The target was an SCP2 sterol-binding domain-containing protein from an Alphaproteobacteria bacterium.

Target sequence: MYSVGMSLEDLQQKIMTKLSLAPPLGAKIKFDCGEDGLILLDGTGPAPVFSTGAAAEAEADTTMHCTAETLRGIAAGTTDPTLAYMTGSLRIEGSLGYALKLAGILGD

Starting minibinder sequence: SLEEARERVEAGVLRVARRIFFELIAWTRRNGFSDGEQIRLAQAFAEEVQEILRGVRETFRRRAEALQ

Co-folded model of the target and the binder:
Amino acid sequence: MYSVGMSLEDLQQKIMTKLSLAPPLGAKIKFDCGEDGLILLDGTGPAPVFSTGAAAEAEADTTMHCTAETLRGIAAGTTDPTLAYMTGSLRIEGSLGYALKLAGILGD
Amino acid sequence: SLEEARERVEAGVLRVARRIFFELIAWTRRNGFSDGEQIRLAQAFAEEVQEILRGVRETFRRRAEALQ
């Protein structure tokens, strides 16, 4: 296994837990992991909702392009998302503000 | 060692770049830049950082080869 030891289900649960402890994100964020898949985080409601497959193709305020490995590292707190962005491991389209808000929540 | 020195230089570059990046974002927010403008500036900045890191790695690679 190439990852930091976190399954996709564990990844989603980890992010969900951290979002539950923070004020509502107020935005939809799409995680585009290429061949590893597409995940939509709908943080606009009273509780965050993850979608995959065709449902994840909906529009989002921010899209984060990275490998699943990079996303796992960000969610686990072992990869600094700002440094990932600076080195090209993470690319962002749309609102940087919501991406930074998410990064702050995940870093706590 | 040369590997340790290279790592230290790259870490220093990234530390400074991270601080500048936050100042750039904060300033553009205060001055009413759109999301599109912020993304274009952030991407341009990130591309410059990547170019600097490539130069650092190449310089240390050439030094290591010269010592063999």

All structures and binding effects described here were predicted by a model, and none was measured in an experiment.

## Mutant 1: Arg18Trp

Arg18, in the binder's first helix, formed a salt bridge with the target's Asp80 and lay against Thr82 and Leu83. With the Arg18Trp mutation, the binder was less likely to bind, by the model, and could not be placed reliably on the target. Tryptophan has no charge to offer aspartate, and its rigid ring is probably a poor substitute for a long, flexible side chain. The starting sequence remained the working design, the best so far and the parent of the next mutant.

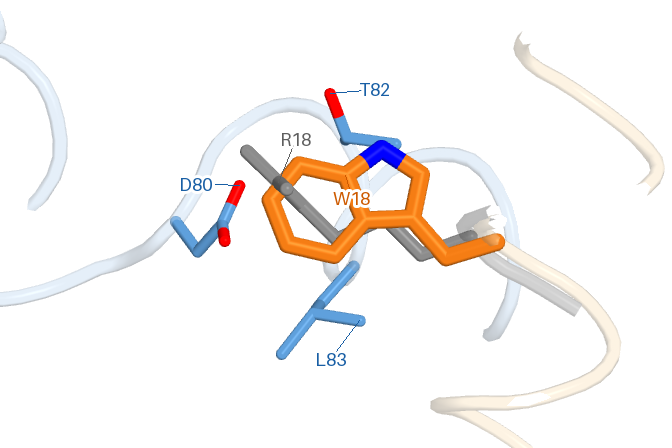
Arg18Trp laid onto the earlier design's pose, with the old side chain in gray, the new one in orange, and target residues Asp80, Thr82 and Leu83 in blue. Throughout, dashed lines are the polar contacts of just the one model drawn; the description keeps to bonds found in a majority of the models.

## Mutant 2: Gln43Met

Gln43Met altered a residue in the binder's second helix that hydrogen-bonded to the target's Tyr85 through both backbone and side chain. The model judged this mutant less likely to bind and left its position uncertain, so it was dropped. Methionine is similar to glutamine in length but lacks the amide, which suggests that polar bonding mattered here beyond simply filling space.

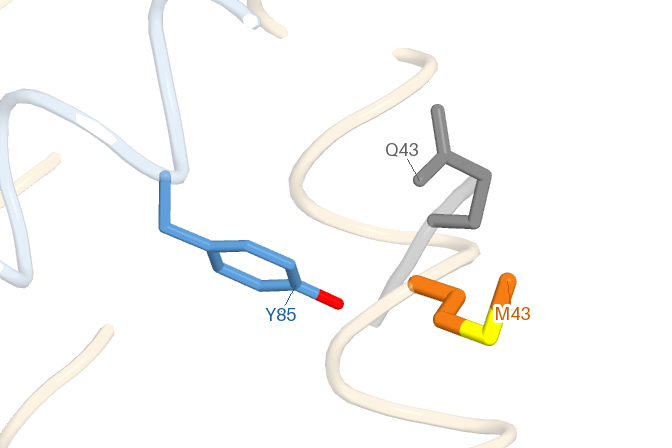
Gln43Met beside the target's Tyr85.

## Mutant 3: Leu14Ile

Leu14, in the first helix, rested on the target's Thr87. Leu14Ile made binding less likely, by the model, and was not kept. No dependable complex emerged. The two residues are equally large and nonpolar, but isoleucine branches nearer the backbone, so the site may have been sensitive to shape.

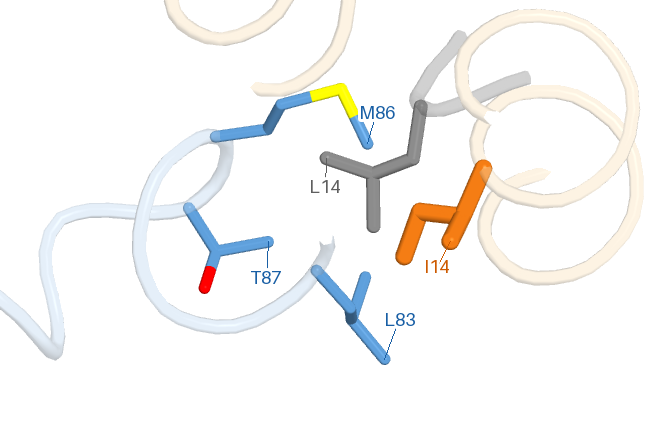
Leu14Ile with target residues Leu83, Met86 and Thr87.

## Mutant 4: Leu14Arg

Leu14Arg placed a long, charged side chain at the same contact with the target's Thr87. This mutant was also less likely to bind in the prediction, and its orientation was unresolved. Charge may have been unwelcome on a largely nonpolar patch, but it could not explain the isoleucine result. A preference for leucine's shape fitted both, and Leu14 stayed.

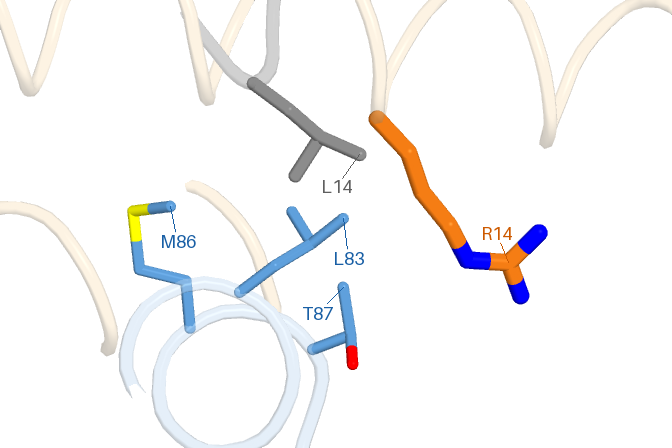
Leu14Arg with target residues Leu83, Met86 and Thr87.

## Mutant 5: Phe21Trp/Asp35Asn/Phe45Tyr

Phe21 of the first helix packed against the target's Thr82, Tyr85 and Met86, while in the second helix Asp35 touched Ser95 and Phe45 touched Met86. By the model, Phe21Trp/Asp35Asn/Phe45Tyr was less likely to bind, and it was discarded without a trustworthy pose. A larger ring and an added hydroxyl might have disturbed the packing around Met86, although the loss of charge at position 35 could also have contributed.

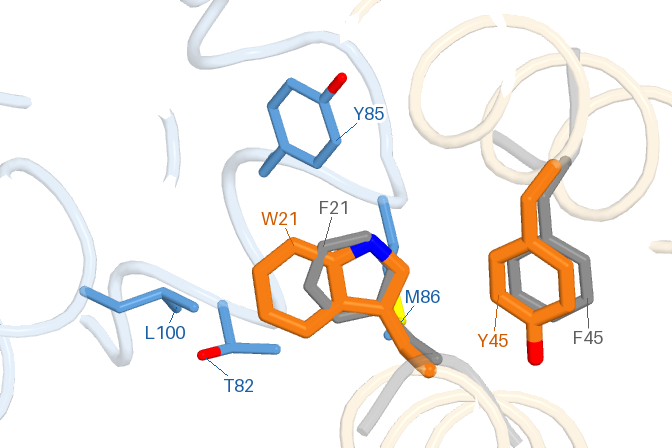
Phe21Trp and Phe45Tyr with target residues Thr82, Tyr85, Met86 and Leu100.

## Mutant 6: Phe21Tyr/Arg29Ser/Ala46Lys

Phe21Tyr/Arg29Ser/Ala46Lys changed two binder residues that lay on the target's Tyr85 and Met86, Phe21 and Ala46, along with Arg29, which only grazed Gly97. The predicted likelihood of binding fell, and the working design was unchanged. The model found no convincing arrangement of the two chains. Lysine may have been too large for the space alanine occupied, or the tyrosine hydroxyl may have lacked a partner, but these effects could not be separated.

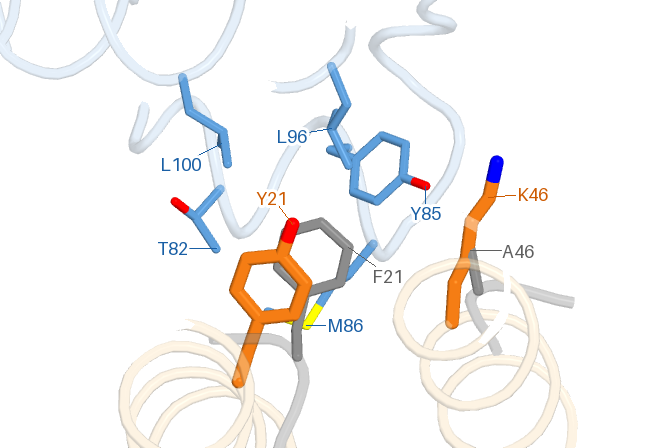
Phe21Tyr and Ala46Lys with target residues Thr82, Tyr85, Met86, Leu96 and Leu100.

## Mutant 7: Ile39Leu

Ile39, in the second helix, contacted Ile92 and Glu93 on a target strand and Leu96 on a target helix. Ile39Leu was far more likely to bind, by the model, and became the working design.

Leu39 kept the contacts with Ile92 and Leu96 but not Glu93, and the binder's Asp35 gained a hydrogen bond to the target's Ser95. Moving the branch away from the backbone probably improved the fit against these nonpolar residues, and leucine is also generally better suited to a helix.

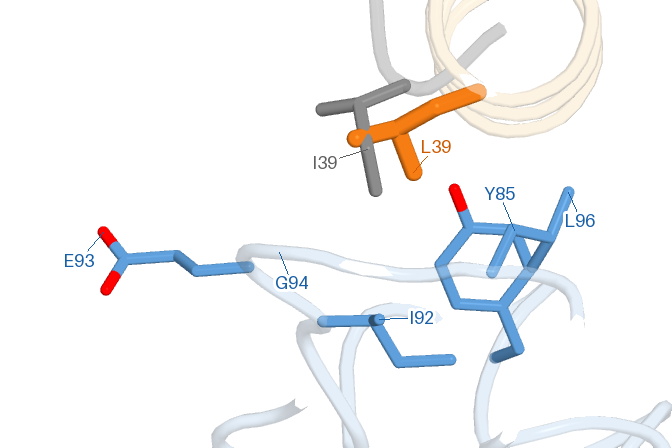
Ile39Leu with target residues Tyr85, Ile92, Glu93, Gly94 and Leu96.

## Mutant 8: Glu3Asp/Ala17Leu/Ile25Val

Glu3Asp/Ala17Leu/Ile25Val lay entirely in the first helix. In the working design, Glu3 had no stable contact with the target, Ala17 brushed Met86, and Ile25 leaned on Leu100. The model rated the mutant more likely to bind, and all three mutations were carried forward.

The new residues made much the same contacts as the old, with Val25 still on Leu100. Elsewhere, the binder's Arg18 gained packing against Met86, while Phe45 lost its packing there and Asp35 lost its hydrogen bond to Ser95. The helices may have settled a little differently, but these mixed changes did not clearly explain the gain or single out a mutation.

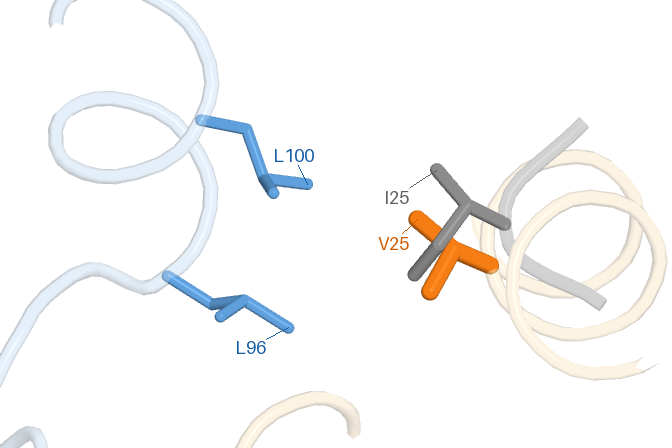
Ile25Val with target residues Leu96 and Leu100.

## Mutant 9: Ala46Glu

Ala46Glu replaced the methyl group that the second helix presented to the target's Tyr85 and Met86. Binding became far less likely, by the model, so alanine was retained. The mutant had no reliable position on the target. Since lysine here had also been part of an unfavorable mutant, the likely problem was a long, charged side chain in a tight, nonpolar space, whatever the sign of the charge.

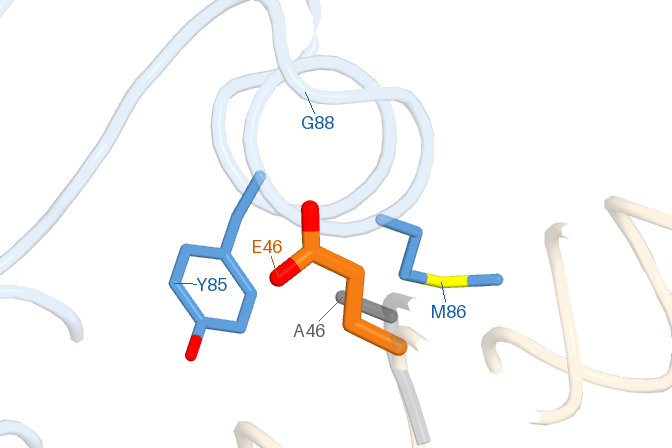
Ala46Glu with target residues Tyr85, Met86 and Gly88.

## Mutant 10: Phe60Tyr

Phe60, late in the second helix, made no lasting contact with the target. Phe60Tyr was about as likely to bind as the working design, by the model, and was not adopted. Tyr60 also stayed clear of the target, presumably leaving its hydroxyl with little influence on the interface.

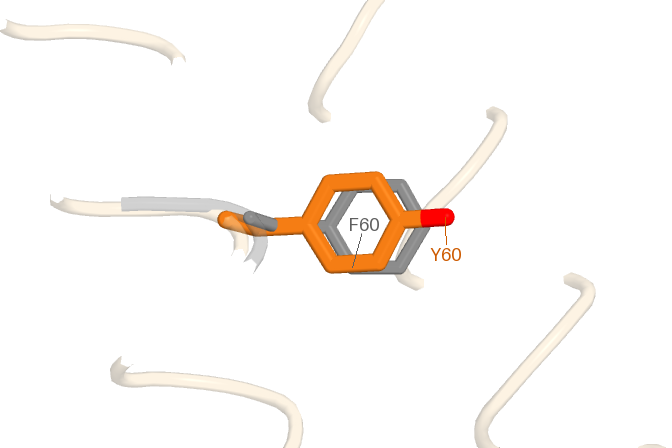
Phe60Tyr, with no target residue close enough to be drawn.

## Mutant 11: Arg18Lys/Arg29Ser/Gln38Trp

Arg18 now paired with the target's Asp80 and packed along Thr82, Leu83 and Met86, whereas the binder's Arg29 only skimmed Gly97 and Leu100, and Gln38 skimmed Leu96. The model found Arg18Lys/Arg29Ser/Gln38Trp far less likely to bind, and it was set aside with no credible pose.

Lysine keeps the positive charge but is shorter and lacks arginine's flat guanidinium group. Taken with Arg18Trp, this hinted that the site needed arginine's shape as well as its charge. The bulk of Trp38, or Arg29Ser in its second unfavorable combination, could equally have been responsible.

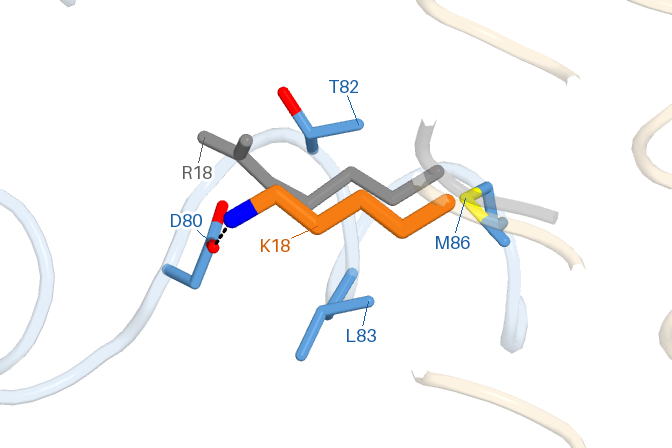
Arg18Lys with target residues Asp80, Thr82, Leu83 and Met86.

## Mutant 12: Leu14Phe/Arg29Trp/Ala42Asp

Leu14Phe/Arg29Trp/Ala42Asp involved the binder's Leu14, now against the target's Leu83 and Thr87, Arg29 at the edge of Gly97 and Leu100, and Ala42 against Tyr85. This combination was far less likely to bind in the model and was not retained. Its placement could not be established. The result agreed with the earlier preference for leucine at position 14, but aspartate pressed against an aromatic ring was another plausible cause, and a role for Trp29 could not be excluded.

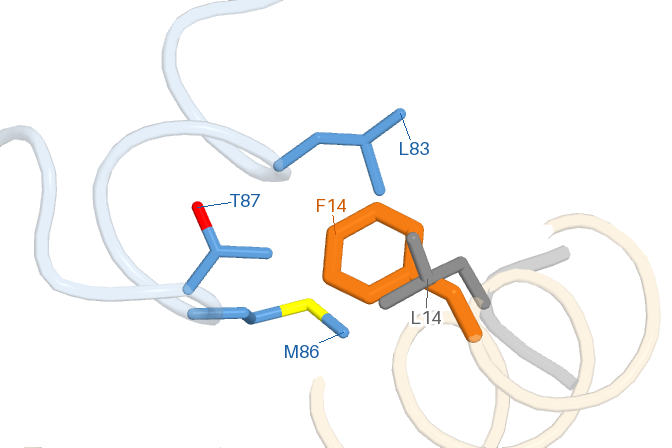
Leu14Phe laid onto the earlier design's pose, with target residues Leu83, Met86 and Thr87.

## Mutant 13: Arg19Pro

Arg19Pro changed a first-helix residue that, unlike its neighbor Arg18, had no persistent target contact. The modelled likelihood of binding was essentially unchanged, and Arg19 was kept. Pro19 made no steady contact either. Proline usually disrupts helices, so this result was weak evidence that a real protein would tolerate it.

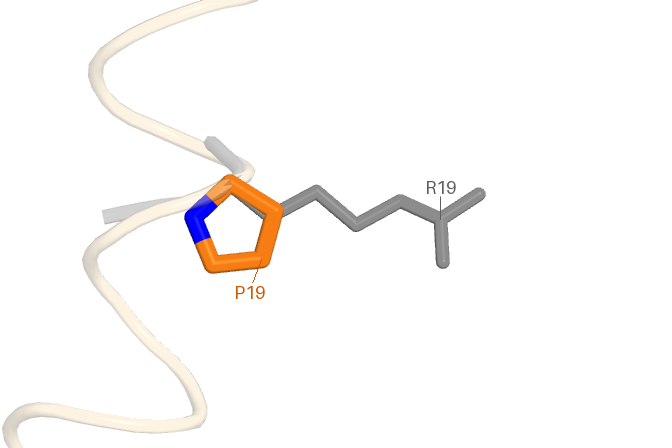
Arg19Pro, with no target residue near enough to show.

## Mutant 14: Ala5Glu

Ala5 sat near the binder's amino terminus, outside the interface. Ala5Glu left the binder about as likely to bind, by the model, and was not carried forward. Glu5 likewise found no partner on the target. The contrast with Ala46Glu suggested that the cost of an added charge depended on where it lay.

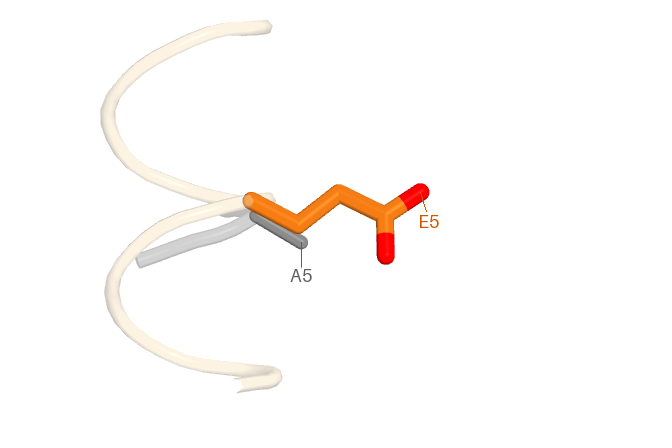
Ala5Glu, with no target residue within drawing range.

## Mutant 15: Gln50Val

Gln50, in the second helix, hydrogen-bonded to the backbone of the target's Met86 and packed against Thr87. By the model, Gln50Val was far less likely to bind, and glutamine was kept. Val50 still touched Thr87, but the hydrogen bond was gone. Valine has no polar group to offer a backbone, so the missing bond was the likeliest cause.

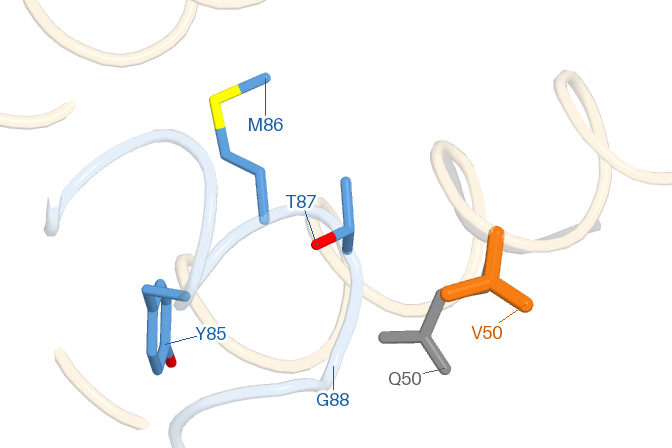
Gln50Val with target residues Tyr85, Met86, Thr87 and Gly88.

## Mutant 16: Leu17Ala/Ile20Glu/Ala42Val/Phe45His

Leu17Ala/Ile20Glu/Ala42Val/Phe45His spanned both helices. Leu17 and Phe45 made only glancing contact with the target's Met86, Ile20 had no steady contact, and Ala42 rested on Tyr85. The model considered the mutant about equally likely to bind, and the working design stood.

Ala17 and His45 both packed on Met86, Val42 reached Leu96 as well as Tyr85, and Glu20 stayed off the target. The binder's Phe21 gained contact with Leu100 and Gln38 with Leu96, while Arg18 lost its packing on Met86. Extra contacts thus brought no net benefit, perhaps because gains and losses cancelled. In this combination, position 42 accepted a slightly larger nonpolar residue and position 17 did not require leucine.

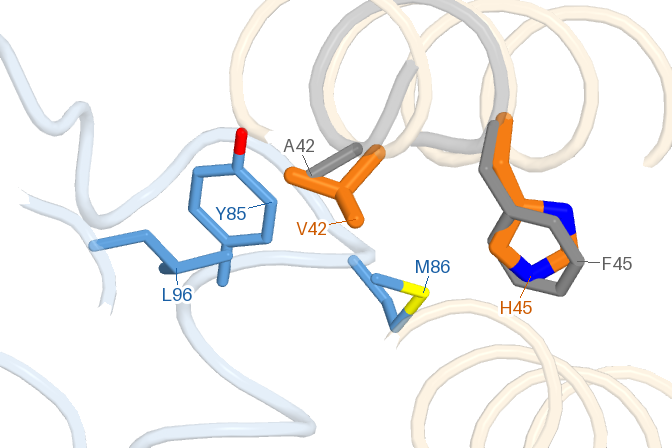
Ala42Val and Phe45His with target residues Tyr85, Met86 and Leu96.

## Mutant 17: Glu4Ala/Leu41Ala/Glu47Asp/Ile52Thr

Glu4Ala/Leu41Ala/Glu47Asp/Ile52Thr changed one residue in the first helix and three in the second, none in stable contact with the target. This mutant was more likely to bind, by the model, and became the working design. The new residues also lay outside the interface, so contacts did not explain the improvement. An indirect effect on the binder's helices was possible, but no single mutation could be credited.

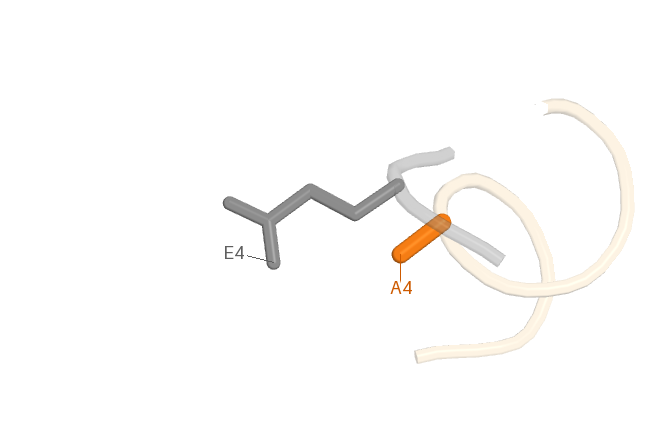
Glu4Ala, with no target residue close enough to appear.

## The final design and the target's preferences

Mutant 17 was the best design overall, with a confidently predicted interface, and by the model it was far more likely to bind than the starting design. It carried Glu3Asp/Glu4Ala/Ala17Leu/Ile25Val/Ile39Leu/Leu41Ala/Glu47Asp/Ile52Thr.

Final sequence: SLDAARERVEAGVLRVLRRIFFELVAWTRRNGFSDGEQLRAAQAFADEVQETLRGVRETFRRRAEALQ

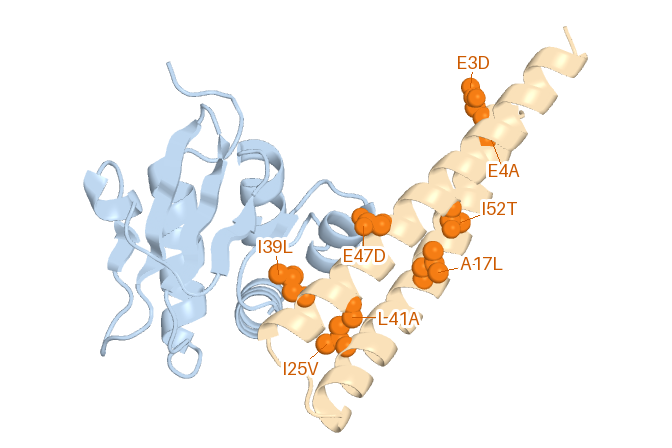
The final complex, with the target in pale blue, the binder in pale orange, and side chains that differ from the start as orange spheres.

The predictions favored a binder that packed closely around the target's Tyr85 and Met86. Phe21 covered both, small residues at positions 42 and 46 allowed a close approach, and Val49 lay on Met86. Leucine was preferred at position 14, against Thr87, and at position 39, against Ile92, where it gave the largest predicted gain. Phe22 on Thr82 and Val25 on Leu100 extended the surface, although Phe21, Phe22, Val25 and Val49 were never varied in isolation.

Around this packing, the model favored three polar anchors on the binder: Arg18 paired with Asp80, Gln43 hydrogen-bonded to Tyr85, and Gln50 hydrogen-bonded to the Met86 backbone. It disfavored nonpolar replacements for these anchors, departures from leucine at position 14, and a long, charged residue at position 46. Less certainly, because the evidence came from combined mutations, it also disfavored aspartate at position 42 and larger or more polar rings at position 21.